This page follows a minibinder of 89 residues designed against a DUF2218 domain-containing protein from Alphaproteobacteria; the target sequence used may be just one domain of it.

Target sequence: MPACHVTISTDHASKYLQQLCKHFAHKVDVNYDKEAGFAALPPGPCTLKASATELYIYCQSDKTNALPISRSIVETHLVKFAWRENLTIIWQDCPDLEEQKKEAQHG

Starting binder: MIKFEVEYDGLSFTIYIEIDEDGDPVVFVYPYDDFGYTADMYEKDDKLYADVIDINDTTPLILEIDYKSGKITVTVYDKNGKELDKKVN

The predicted pose of the binder on its target:
Amino acid sequence: MPACHVTISTDHASKYLQQLCKHFAHKVDVNYDKEAGFAALPPGPCTLKASATELYIYCQSDKTNALPISRSIVETHLVKFAWRENLTIIWQDCPDLEEQKKEAQHG
Amino acid sequence: MIKFEVEYDGLSFTIYIEIDEDGDPVVFVYPYDDFGYTADMYEKDDKLYADVIDINDTTPLILEIDYKSGKITVTVYDKNGKELDKKVN
């Protein structure tokens, strides 16, 4: 399953995680606490983790061209919640483990 | 926390405002069927505002938020600055 992730440097990671999850819970299934979150966003699931200095977000999808939508949903809301600071958000794509397994078997 | 509904130009908005752990207001905006609206927070002339922004970067509503008295008072304006409503928790 294709995936993308980001690690964002901020001293307010737990606050933003909770604000994002609270917002998403209005529309989708969400489970969260101060350090970890899960949201079943329409393009695919997203997992969030917060430390004292970093917010980590991991989104995956089995749908064609869905990850850019997931990034847009998360990023658009995150930057508005973080209105007191300027976050650096640079997403990285992850290899799909199932896709890599299939390619290794055939290749 | 203050929660209210605003109808404007055929659109319905559910708006939640609460004070976060750092003493700052945070605004949640819920359009009926999508994630297409956000609140763009800014300060101007020692007052706090939030522009409700749709996917087209248009601002159908502007919120003025007064939170420092221990109550949350929200004044709702249209895009032209006309006062539409005022809510107090």

The structures and the outcomes below were all computed, not measured, and whether any of these designs really binds is unknown.

In its modelled pose, the starting design laid strands 2, 3 and 4, and the loops between them, across two helical stretches of the target. The site was rich in positive charge (Lys15, Lys22, Lys27, Lys80, Arg84), with greasy and aromatic patches between (Phe24, Phe81, Trp83). The binder met the charges with acids: Glu18 paired with Lys22, Asp20 and Asp22 with Lys15, Asp24 and Glu43 with Arg84, and Asp40 with Lys80. Its nonpolar and aromatic residues covered the rest. Phe28 lay over Gln19, Lys22, His23 and Phe81; Tyr30 met His23 and His26; Phe35 reached Phe24, Lys27, Ile73 and His77; Met41 and Leu48 rested against Trp83.

Each trial changed the parent sequence, meaning the best design so far, which at first was the starting design.

## Trial 1: positions 20, 32, 48 and 53

The mutations were Asp20→Gln, Tyr32→Trp, Leu48→Phe and Ile53→Val. On strand 2, Asp20 formed a salt bridge with the target's Lys15. Tyr32, in a loop, made a backbone hydrogen bond to Lys27. Leu48, on strand 5, touched Trp83, while Ile53 on the same strand had no lasting contact. The variant was predicted to bind far worse, and the parent sequence stayed. The model gave no trustworthy placement for the new residues, so their contacts can't be read. Glutamine carries no charge and could not have kept the salt bridge to Lys15, which may be part of the loss, but four mutations came together.

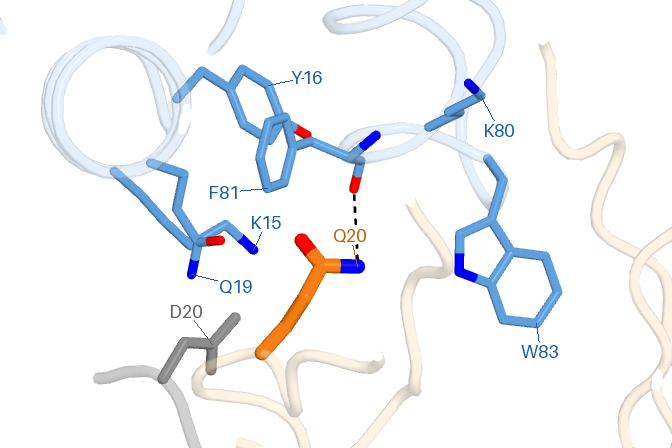
Asp20→Gln beside the target's Lys15, Gln19 and Phe81, with the old side chain in gray, the new one in orange and the target's residues in blue. Only one of the repeated predictions is pictured each time, with dashes for its possible hydrogen bonds; the text goes by what most predictions agree on, which may be fewer bonds.

## Trial 2: positions 17, 21, 28 and 86

Ile17→Val (strand 2), Glu21→Asp (loop), Phe28→Tyr (strand 3) and Lys86→Phe (strand 8) were made together. Glu21 had touched Lys15, and Phe28 had covered Gln19, Lys22, His23 and Phe81; the other two had no steady contact. Predicted binding was about the same, so the parent sequence was kept. Tyr28 held all four of Phe28's contacts, probably because it keeps the aromatic ring. Asp21, one carbon shorter than glutamate, lost its touch on Lys15.

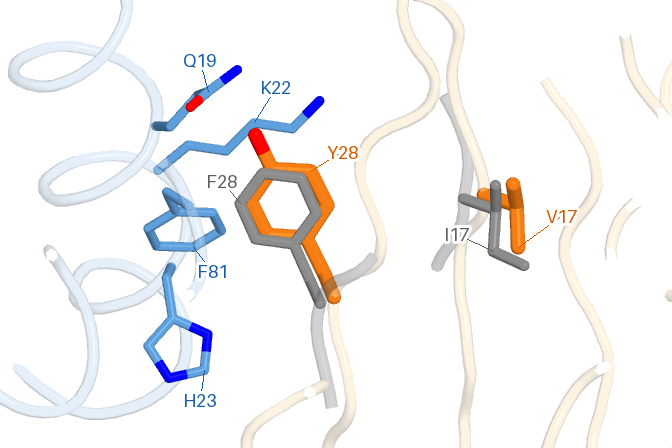
Phe28→Tyr and Ile17→Val, with the target's Gln19, Lys22, His23 and Phe81.

## Trial 3: positions 16 and 57

Here the mutations were Tyr16→Glu, on strand 2, and Asp57→Glu, in a loop far from the interface. Neither old residue had a steady contact with the target. This variant was predicted to bind better and became the parent sequence. Glu16 formed a salt bridge with Lys22, joining Glu18 there, and Pro25 now met Trp83. Glu57 still touched nothing on the target. The new pairing of opposite charges is the likelier source of the gain, though the two mutations were never separated.

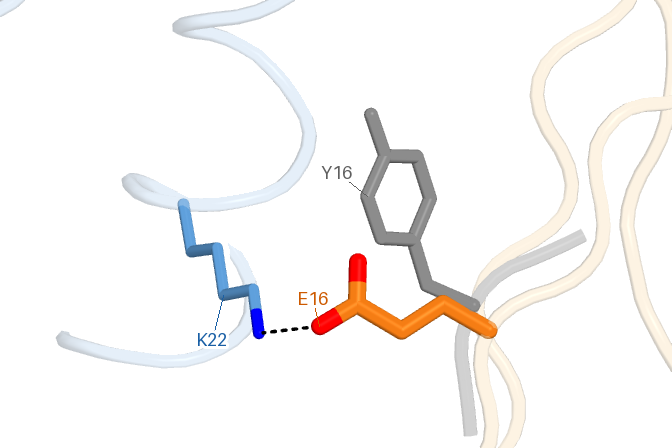
Tyr16→Glu, facing the target's Lys22.

## Trial 4: positions 35 and 43

Phe35→Arg changed a loop residue that, in the new parent sequence, nestled among Phe24, Lys27, Val28, Pro42 and His77. Glu43→Leu, on strand 4, replaced the partner of Arg84. Despite those losses, predicted binding was about the same, and the parent sequence stayed. Arg35 had no steady contact, and Leu43 only grazed Trp83 and Arg84. Pro25 also let go of Trp83, while Asp33 gained a backbone hydrogen bond to Lys27. The contacts don't explain why so much could be lost at so little cost.

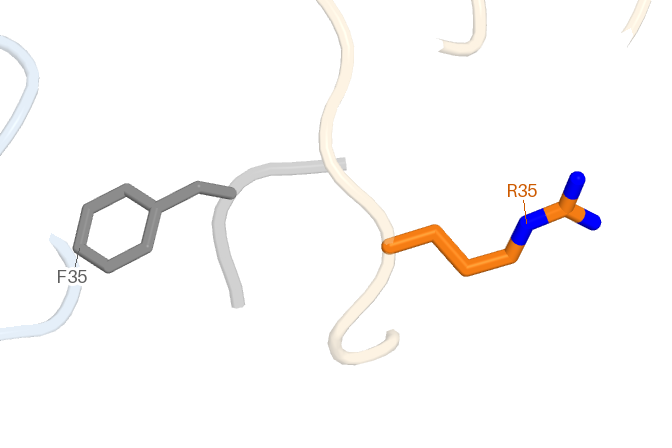
Phe35→Arg, the old binder laid onto the new pose, with no target residue near enough to be drawn.

## Trial 5: positions 21 and 43

Glu21→Tyr altered the loop residue that touched Lys15, and Glu43→Asp shortened the acid paired with Arg84. The result was predicted to bind worse, leaving the parent sequence in place. Asp43 kept the salt bridge, since it kept the charge, but Tyr21 had no steady contact and Pro25 lost its hold on Trp83. Backbone hydrogen bonds gained by Asp33 and Phe35 did not make up the difference. Which mutation did the harm is unclear.

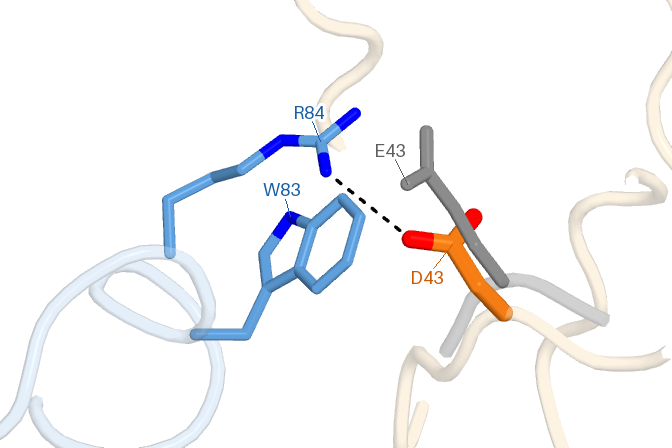
Glu43→Asp, near the target's Arg84 and Trp83.

## Trial 6: positions 25, 26, 30 and 35

Four mutations fell on strand 3 and the loop after it: Pro25→Ala, Val26→Pro, Tyr30→Trp and Phe35→Tyr. Pro25 had met Trp83, Val26 had touched Phe81, Tyr30 had lain against His23 and His26, and Phe35 had filled its pocket around Phe24 and His77. Predicted binding was far worse, and the parent sequence was retained. No dependable pose came out, so no new contacts can be described. Proline at 26 is one suspect, because it cannot offer a backbone N–H to a neighbouring strand, but the group hides each mutation's share.

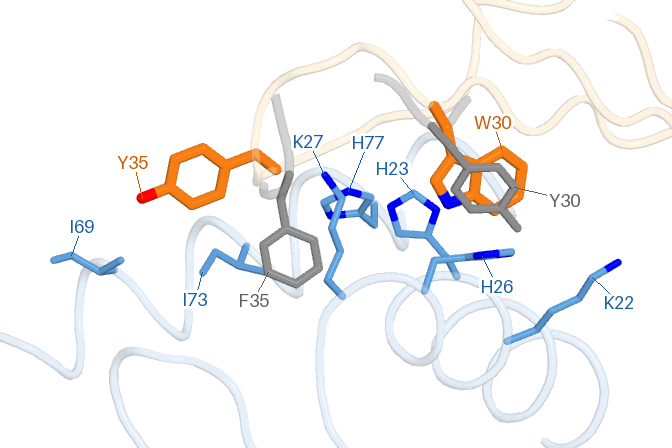
Phe35→Tyr and Tyr30→Trp, among the target's His23, His26, Lys27, Ile73 and His77.

## Trial 7: positions 41 and 43

Both mutations sat on strand 4. Met41→Asp replaced a nonpolar side chain resting on Trp83, and Glu43→Val removed the salt bridge to Arg84. The pair was predicted to bind far worse, so the parent sequence remained. Again the binder could not be placed reliably. A charged aspartate suits the face of Trp83 poorly, which makes Met41→Asp a reasonable suspect, though the pair was tested only together.

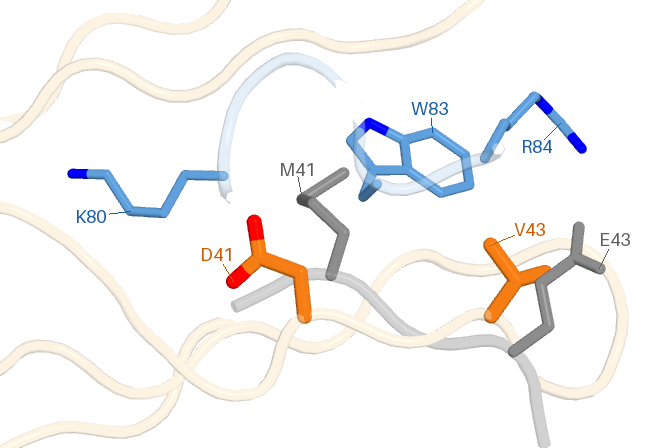
Met41→Asp and Glu43→Val, near the target's Trp83, Arg84 and Lys80.

## Trial 8: positions 28 and 29

Phe28→Met and Val29→Ile were neighbours on strand 3. Phe28 covered Gln19, Lys22, His23 and Phe81, and Val29 had only a slight contact with His23. There was no real change in predicted binding, and the parent sequence was kept. Met28 held on to Phe81 alone, Ile29 touched nothing steadily, and Glu16 lost its salt bridge with Lys22. New contacts appeared elsewhere, including Asp24 with Trp83 and Val26 with Gln19, and may have offset the losses.

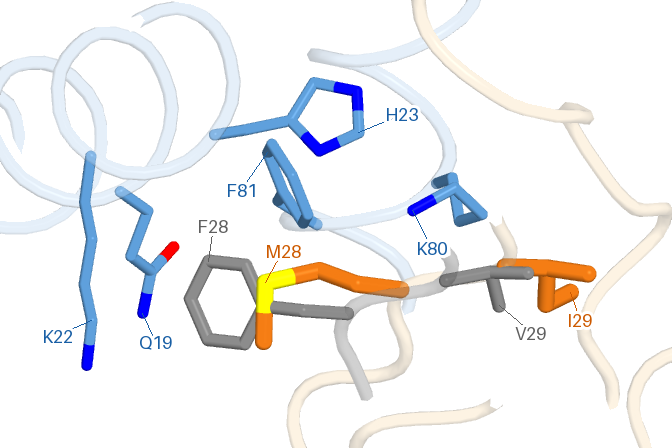
Phe28→Met and Val29→Ile, with the target's Gln19, Lys22, His23 and Phe81.

## Trial 9: positions 16 and 28

Glu16→Lys reversed the charge of the residue paired with Lys22. Phe28→Tyr, seen before in trial 2, came with it. This combination was predicted to bind worse, and the parent sequence stood. Tyr28 kept every contact of Phe28, whereas Lys16 now sat near Lys22 with the same charge. Since Phe28→Tyr had done no visible harm in its earlier group, the repulsion at position 16 is the more likely cause.

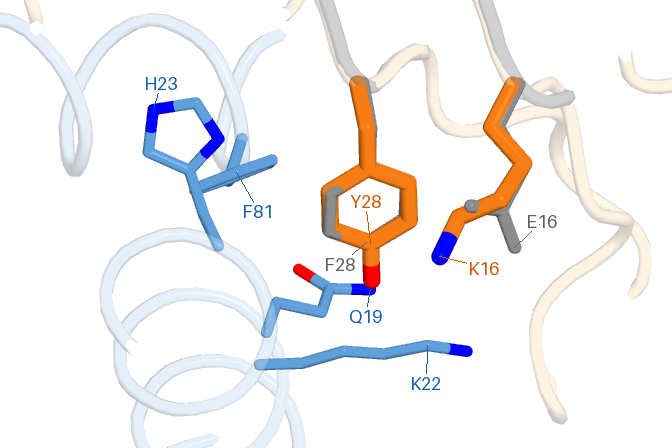
Phe28→Tyr and Glu16→Lys, with the target's Lys22, Gln19, His23 and Phe81.

## Trial 10: positions 35 and 38

Phe35→Trp put a larger aromatic into the loop pocket formed by Phe24, Lys27, Val28, Pro42 and His77. Thr38→Glu changed a small strand 4 residue that touched His77 and Lys80. Predicted binding dropped a long way, so the parent sequence carried on. Without a credible pose, the new contacts are unknown. Tryptophan may have been too bulky for the pocket, but the effect of Glu38 cannot be separated from it.

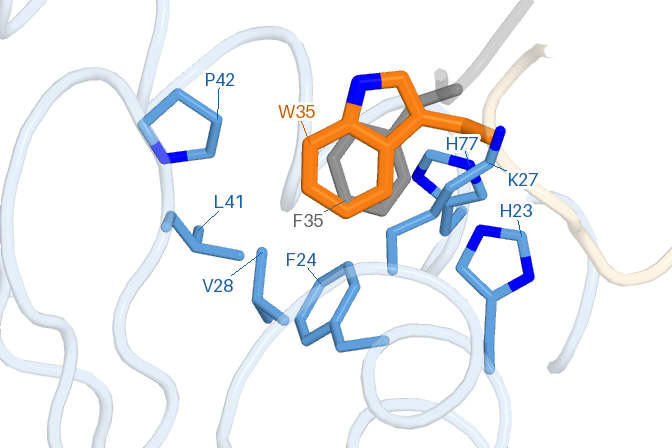
Phe35→Trp in the pocket lined by the target's Phe24, Lys27, Pro42 and His77.

## Trial 11: positions 33 and 40

Asp33→Ser changed a loop residue with a faint contact to Lys27. Asp40→Lys, on strand 4, reversed the charge of the partner of Lys80. The variant was predicted to bind about as well as the parent sequence, which was not replaced. Ser33 had no steady contact. Lys40 still lay against Lys80, but with the salt bridge gone. Lysine's long, flexible chain may have let the two like charges keep apart.

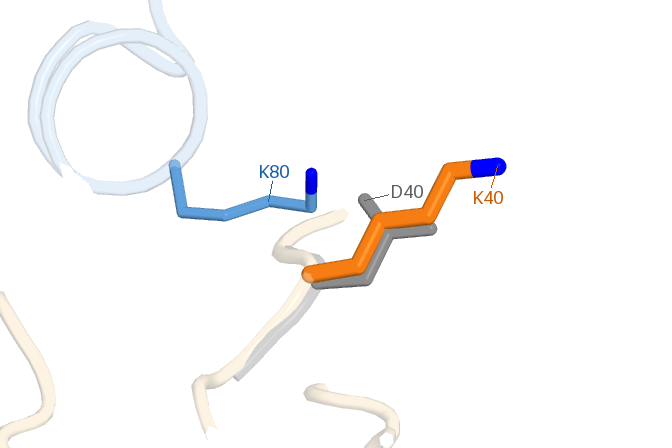
Asp40→Lys, against the target's Lys80.

## Trial 12: positions 28, 29, 35 and 36

This trial combined Phe28→Tyr and Val29→Pro on strand 3 with Phe35→Ala and Gly36→Phe in the next loop. Phe28 and Phe35 had their usual broad contacts, Val29 just reached His23, and Gly36 touched nothing. The group was predicted to bind better, and it became the new parent sequence. Phe36 took over most of Phe35's pocket, meeting Phe24, Lys27, Pro42 and His77, while Ala35 made a backbone hydrogen bond to Lys27. Tyr28 kept its four contacts and Pro29 rested on His23. Moving the aromatic ring from 35 to 36 probably mattered, but the four were not tested apart.

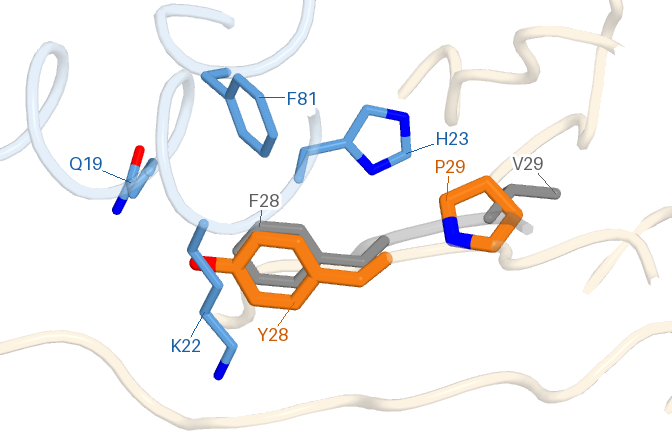
Phe28→Tyr and Val29→Pro, with the target's Gln19, Lys22, His23 and Phe81.

## Trial 13: positions 31 and 67

Pro31→Glu, on strand 3, replaced a residue that touched Lys27 and made a backbone hydrogen bond to it. Tyr67→Gln, on strand 6, replaced one that hydrogen-bonded to Arg84. The double mutant was predicted to bind worse, and the parent sequence stayed. Glu31 had only a marginal contact with Lys27 and formed no salt bridge, despite its opposite charge. Gln67 lost Arg84 altogether. Either loss, or both, could account for the result.

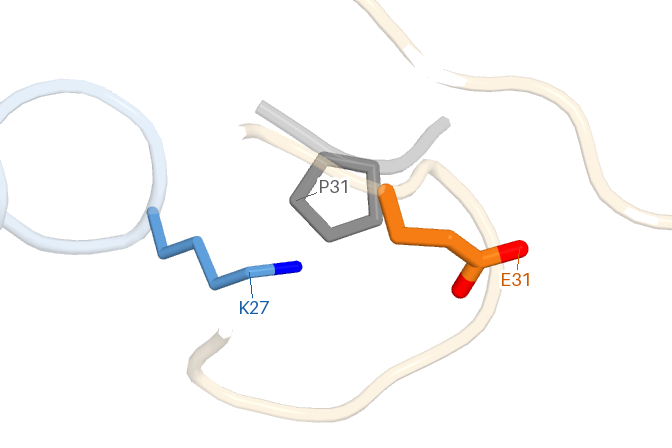
Pro31→Glu, beside the target's Lys27.

## Trial 14: positions 16, 28, 36 and 37

The mutations were Glu16→Phe, Tyr28→Phe, Phe36→Trp and Tyr37→Arg. They replaced the salt bridge to Lys22, the ring over His23 and Phe81, the ring in the Phe24 pocket, and a loop residue with a backbone hydrogen bond to His23. Predicted binding was far worse, so nothing was carried forward. The pose was too uncertain to show new contacts. Phe28 had served well in earlier parent sequences, so the trouble more likely lay with the other three, including the lost acid at 16.

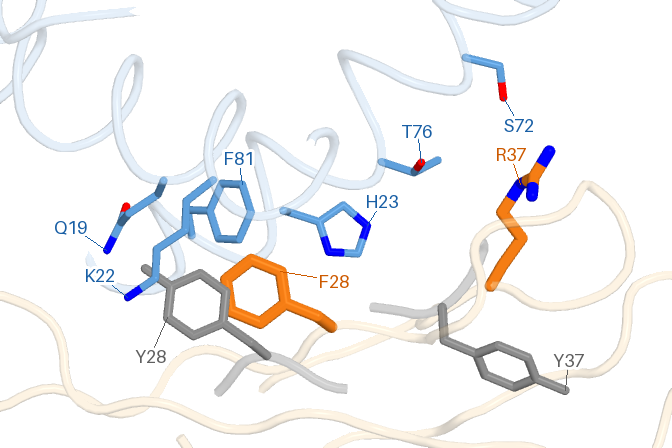
Tyr28→Phe and Tyr37→Arg, near the target's Gln19, Lys22, His23, Thr76 and Phe81.

## Trial 15: positions 26 and 30

Two lysines went into strand 3. Val26→Lys replaced a small nonpolar residue against Gln19 and Phe81, and Tyr30→Lys replaced an aromatic one against His23 and His26. The variant was predicted to bind far worse, and the parent sequence was kept. No firm placement was found for either lysine. Extra positive charge on a surface already crowded with lysines is a likely reason, as is the loss of nonpolar contact.

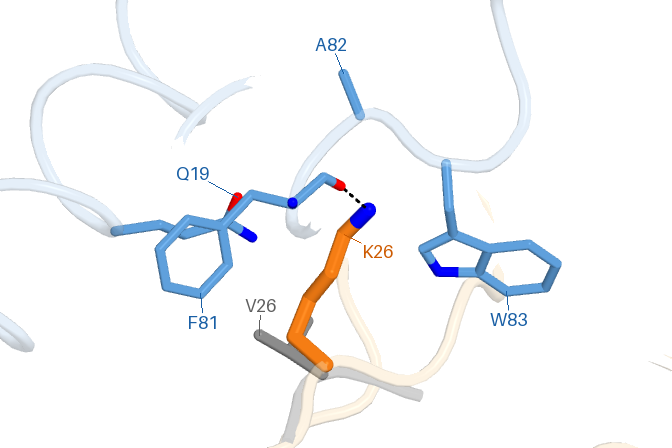
Val26→Lys, near the target's Gln19, Phe81 and Trp83.

## Trial 16: positions 31 and 43

Pro31→Ser altered the strand 3 residue at Lys27, and Glu43→Arg reversed the charge facing Arg84. Predicted binding hardly moved, and the parent sequence was not replaced. Ser31 kept the backbone hydrogen bond to Lys27 and added one from its side chain. Arg43 ended up near Arg84 with the same charge. The gain at 31 may have balanced the poorer match at 43.

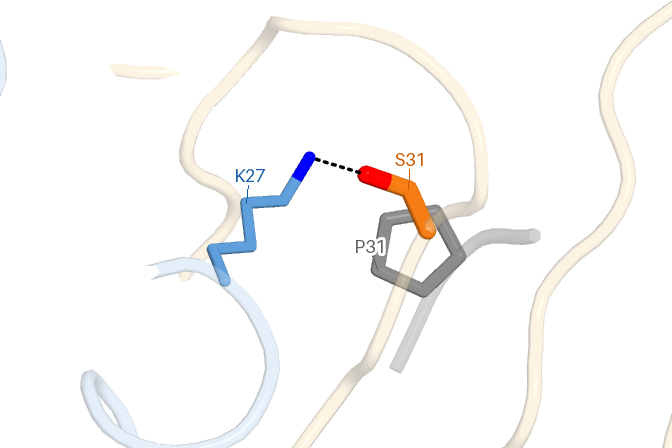
Pro31→Ser, at the target's Lys27.

## Trial 17: positions 16 and 28

Glu16→Lys returned, this time with Tyr28→Lys. The old residues were the acid paired with Lys22 and the ring over Gln19, Lys22, His23 and Phe81. The outcome was predicted to be far worse binding, so the parent sequence remained. No reliable contacts could be assigned. Two added positive charges near Lys22 offer a simple explanation, together with the lost ring at 28.

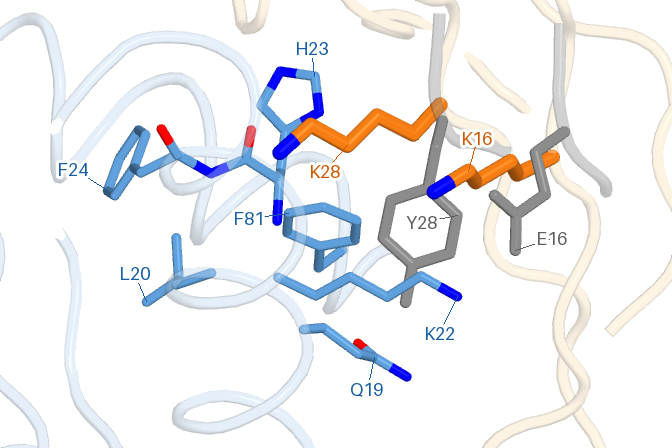
Tyr28→Lys and Glu16→Lys, laid onto the earlier design's pose, with the target's Gln19, Lys22, His23 and Phe81.

## Trial 18: positions 36 and 40

Phe36→Leu shrank the ring among Phe24, Lys27, Pro42 and His77, and Asp40→Gly removed the side chain that paired with Lys80. Predicted binding was far worse, leaving the parent sequence unchanged. Neither new residue had a steady contact, and the contacts of Pro29 and Tyr37 with His23 were lost too. Leucine, smaller and not aromatic, may not have anchored the loop, although the loss of Asp40 could have contributed.

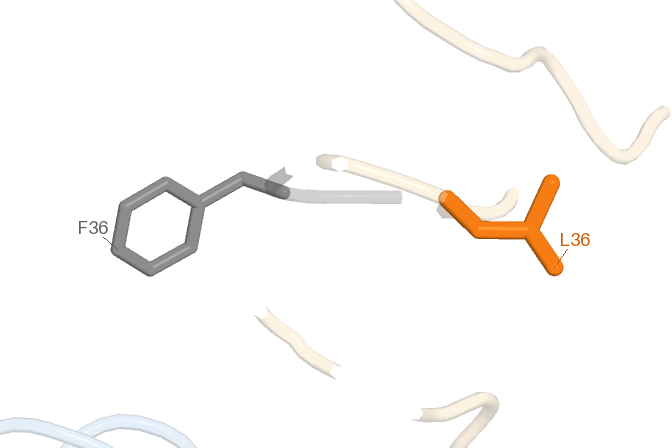
Phe36→Leu, the old binder laid onto the new pose, with no target residue near enough to be drawn.

## Trial 19: positions 31 and 53

Pro31→Gly revisited the strand 3 residue at Lys27, and Ile53→Lys changed a strand 5 residue that only brushed Lys80. The pair was predicted to bind better and became the parent sequence. Gly31 kept the backbone hydrogen bond to Lys27 but lost proline's side-chain contact. Lys53 sat near Lys80 with the same charge, which would not be expected to help. Glu43 also gained contact with Trp83. These contacts don't clearly explain the improvement.

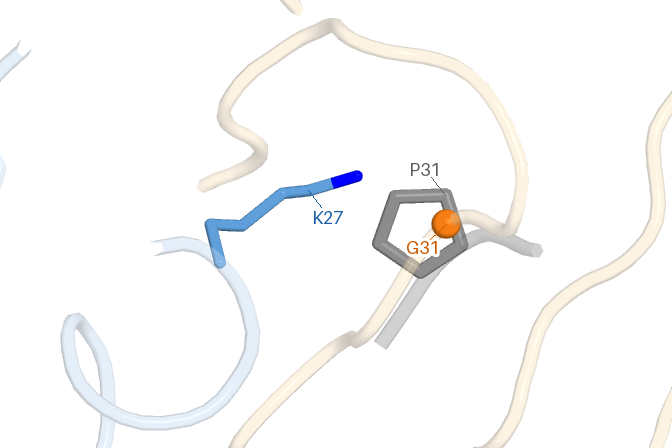
Pro31→Gly, at the target's Lys27.

## The final design

Trial 19 closed the run, and its variant was the best overall, predicted to bind far better than the starting design. It carried Tyr16→Glu, Phe28→Tyr, Val29→Pro, Pro31→Gly, Phe35→Ala, Gly36→Phe, Ile53→Lys and Asp57→Glu.

Final binder: MIKFEVEYDGLSFTIEIEIDEDGDPVVYPYGYDDAFYTADMYEKDDKLYADVKDINETTPLILEIDYKSGKITVTVYDKNGKELDKKVN

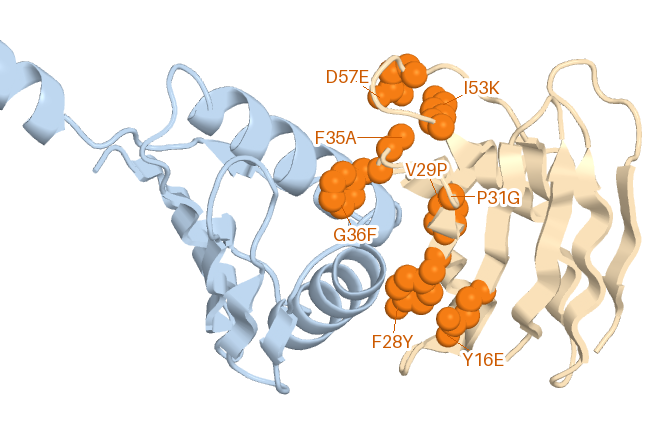
The whole final complex, with the target in pale blue, the binder in pale orange and the side chains that differ from the start as orange spheres.

## What this target wants from a binder

The predictions favor acids along strand 2 and the turn after it, facing the target's Lys15 and Lys22. Glu16 has the best support: it arrived with a gain, and both trials that made it lysine did worse. Asp24 keeps a similar pairing with Arg84, though it was never tested.

Strand 3 favors an aromatic residue at 28, where Phe and Tyr seem interchangeable. Met held level in one pair, while Lys came with a large loss. Val26 and Tyr30 are best left alone, since every group that changed them fell far. Position 31 favors something small that keeps the backbone hydrogen bond to Lys27: Gly and Ser fared better than Glu.

The loop needs one well-placed ring in the pocket of Phe24, Lys27, Pro42 and His77. Phe36 fills it with alanine beside it, and the groups that put Trp or Leu at 36 did much worse. Against Trp83, Met41 and Leu48 are the side chains to keep, though the evidence comes from mixed groups.

Some salt bridges look less critical. Asp40→Lys and Glu43→Leu or Arg were each part of a pair that broke even. What to avoid most is new positive charge near Lys22 and His23, and polar or charged side chains where the binder meets Phe81 and Trp83.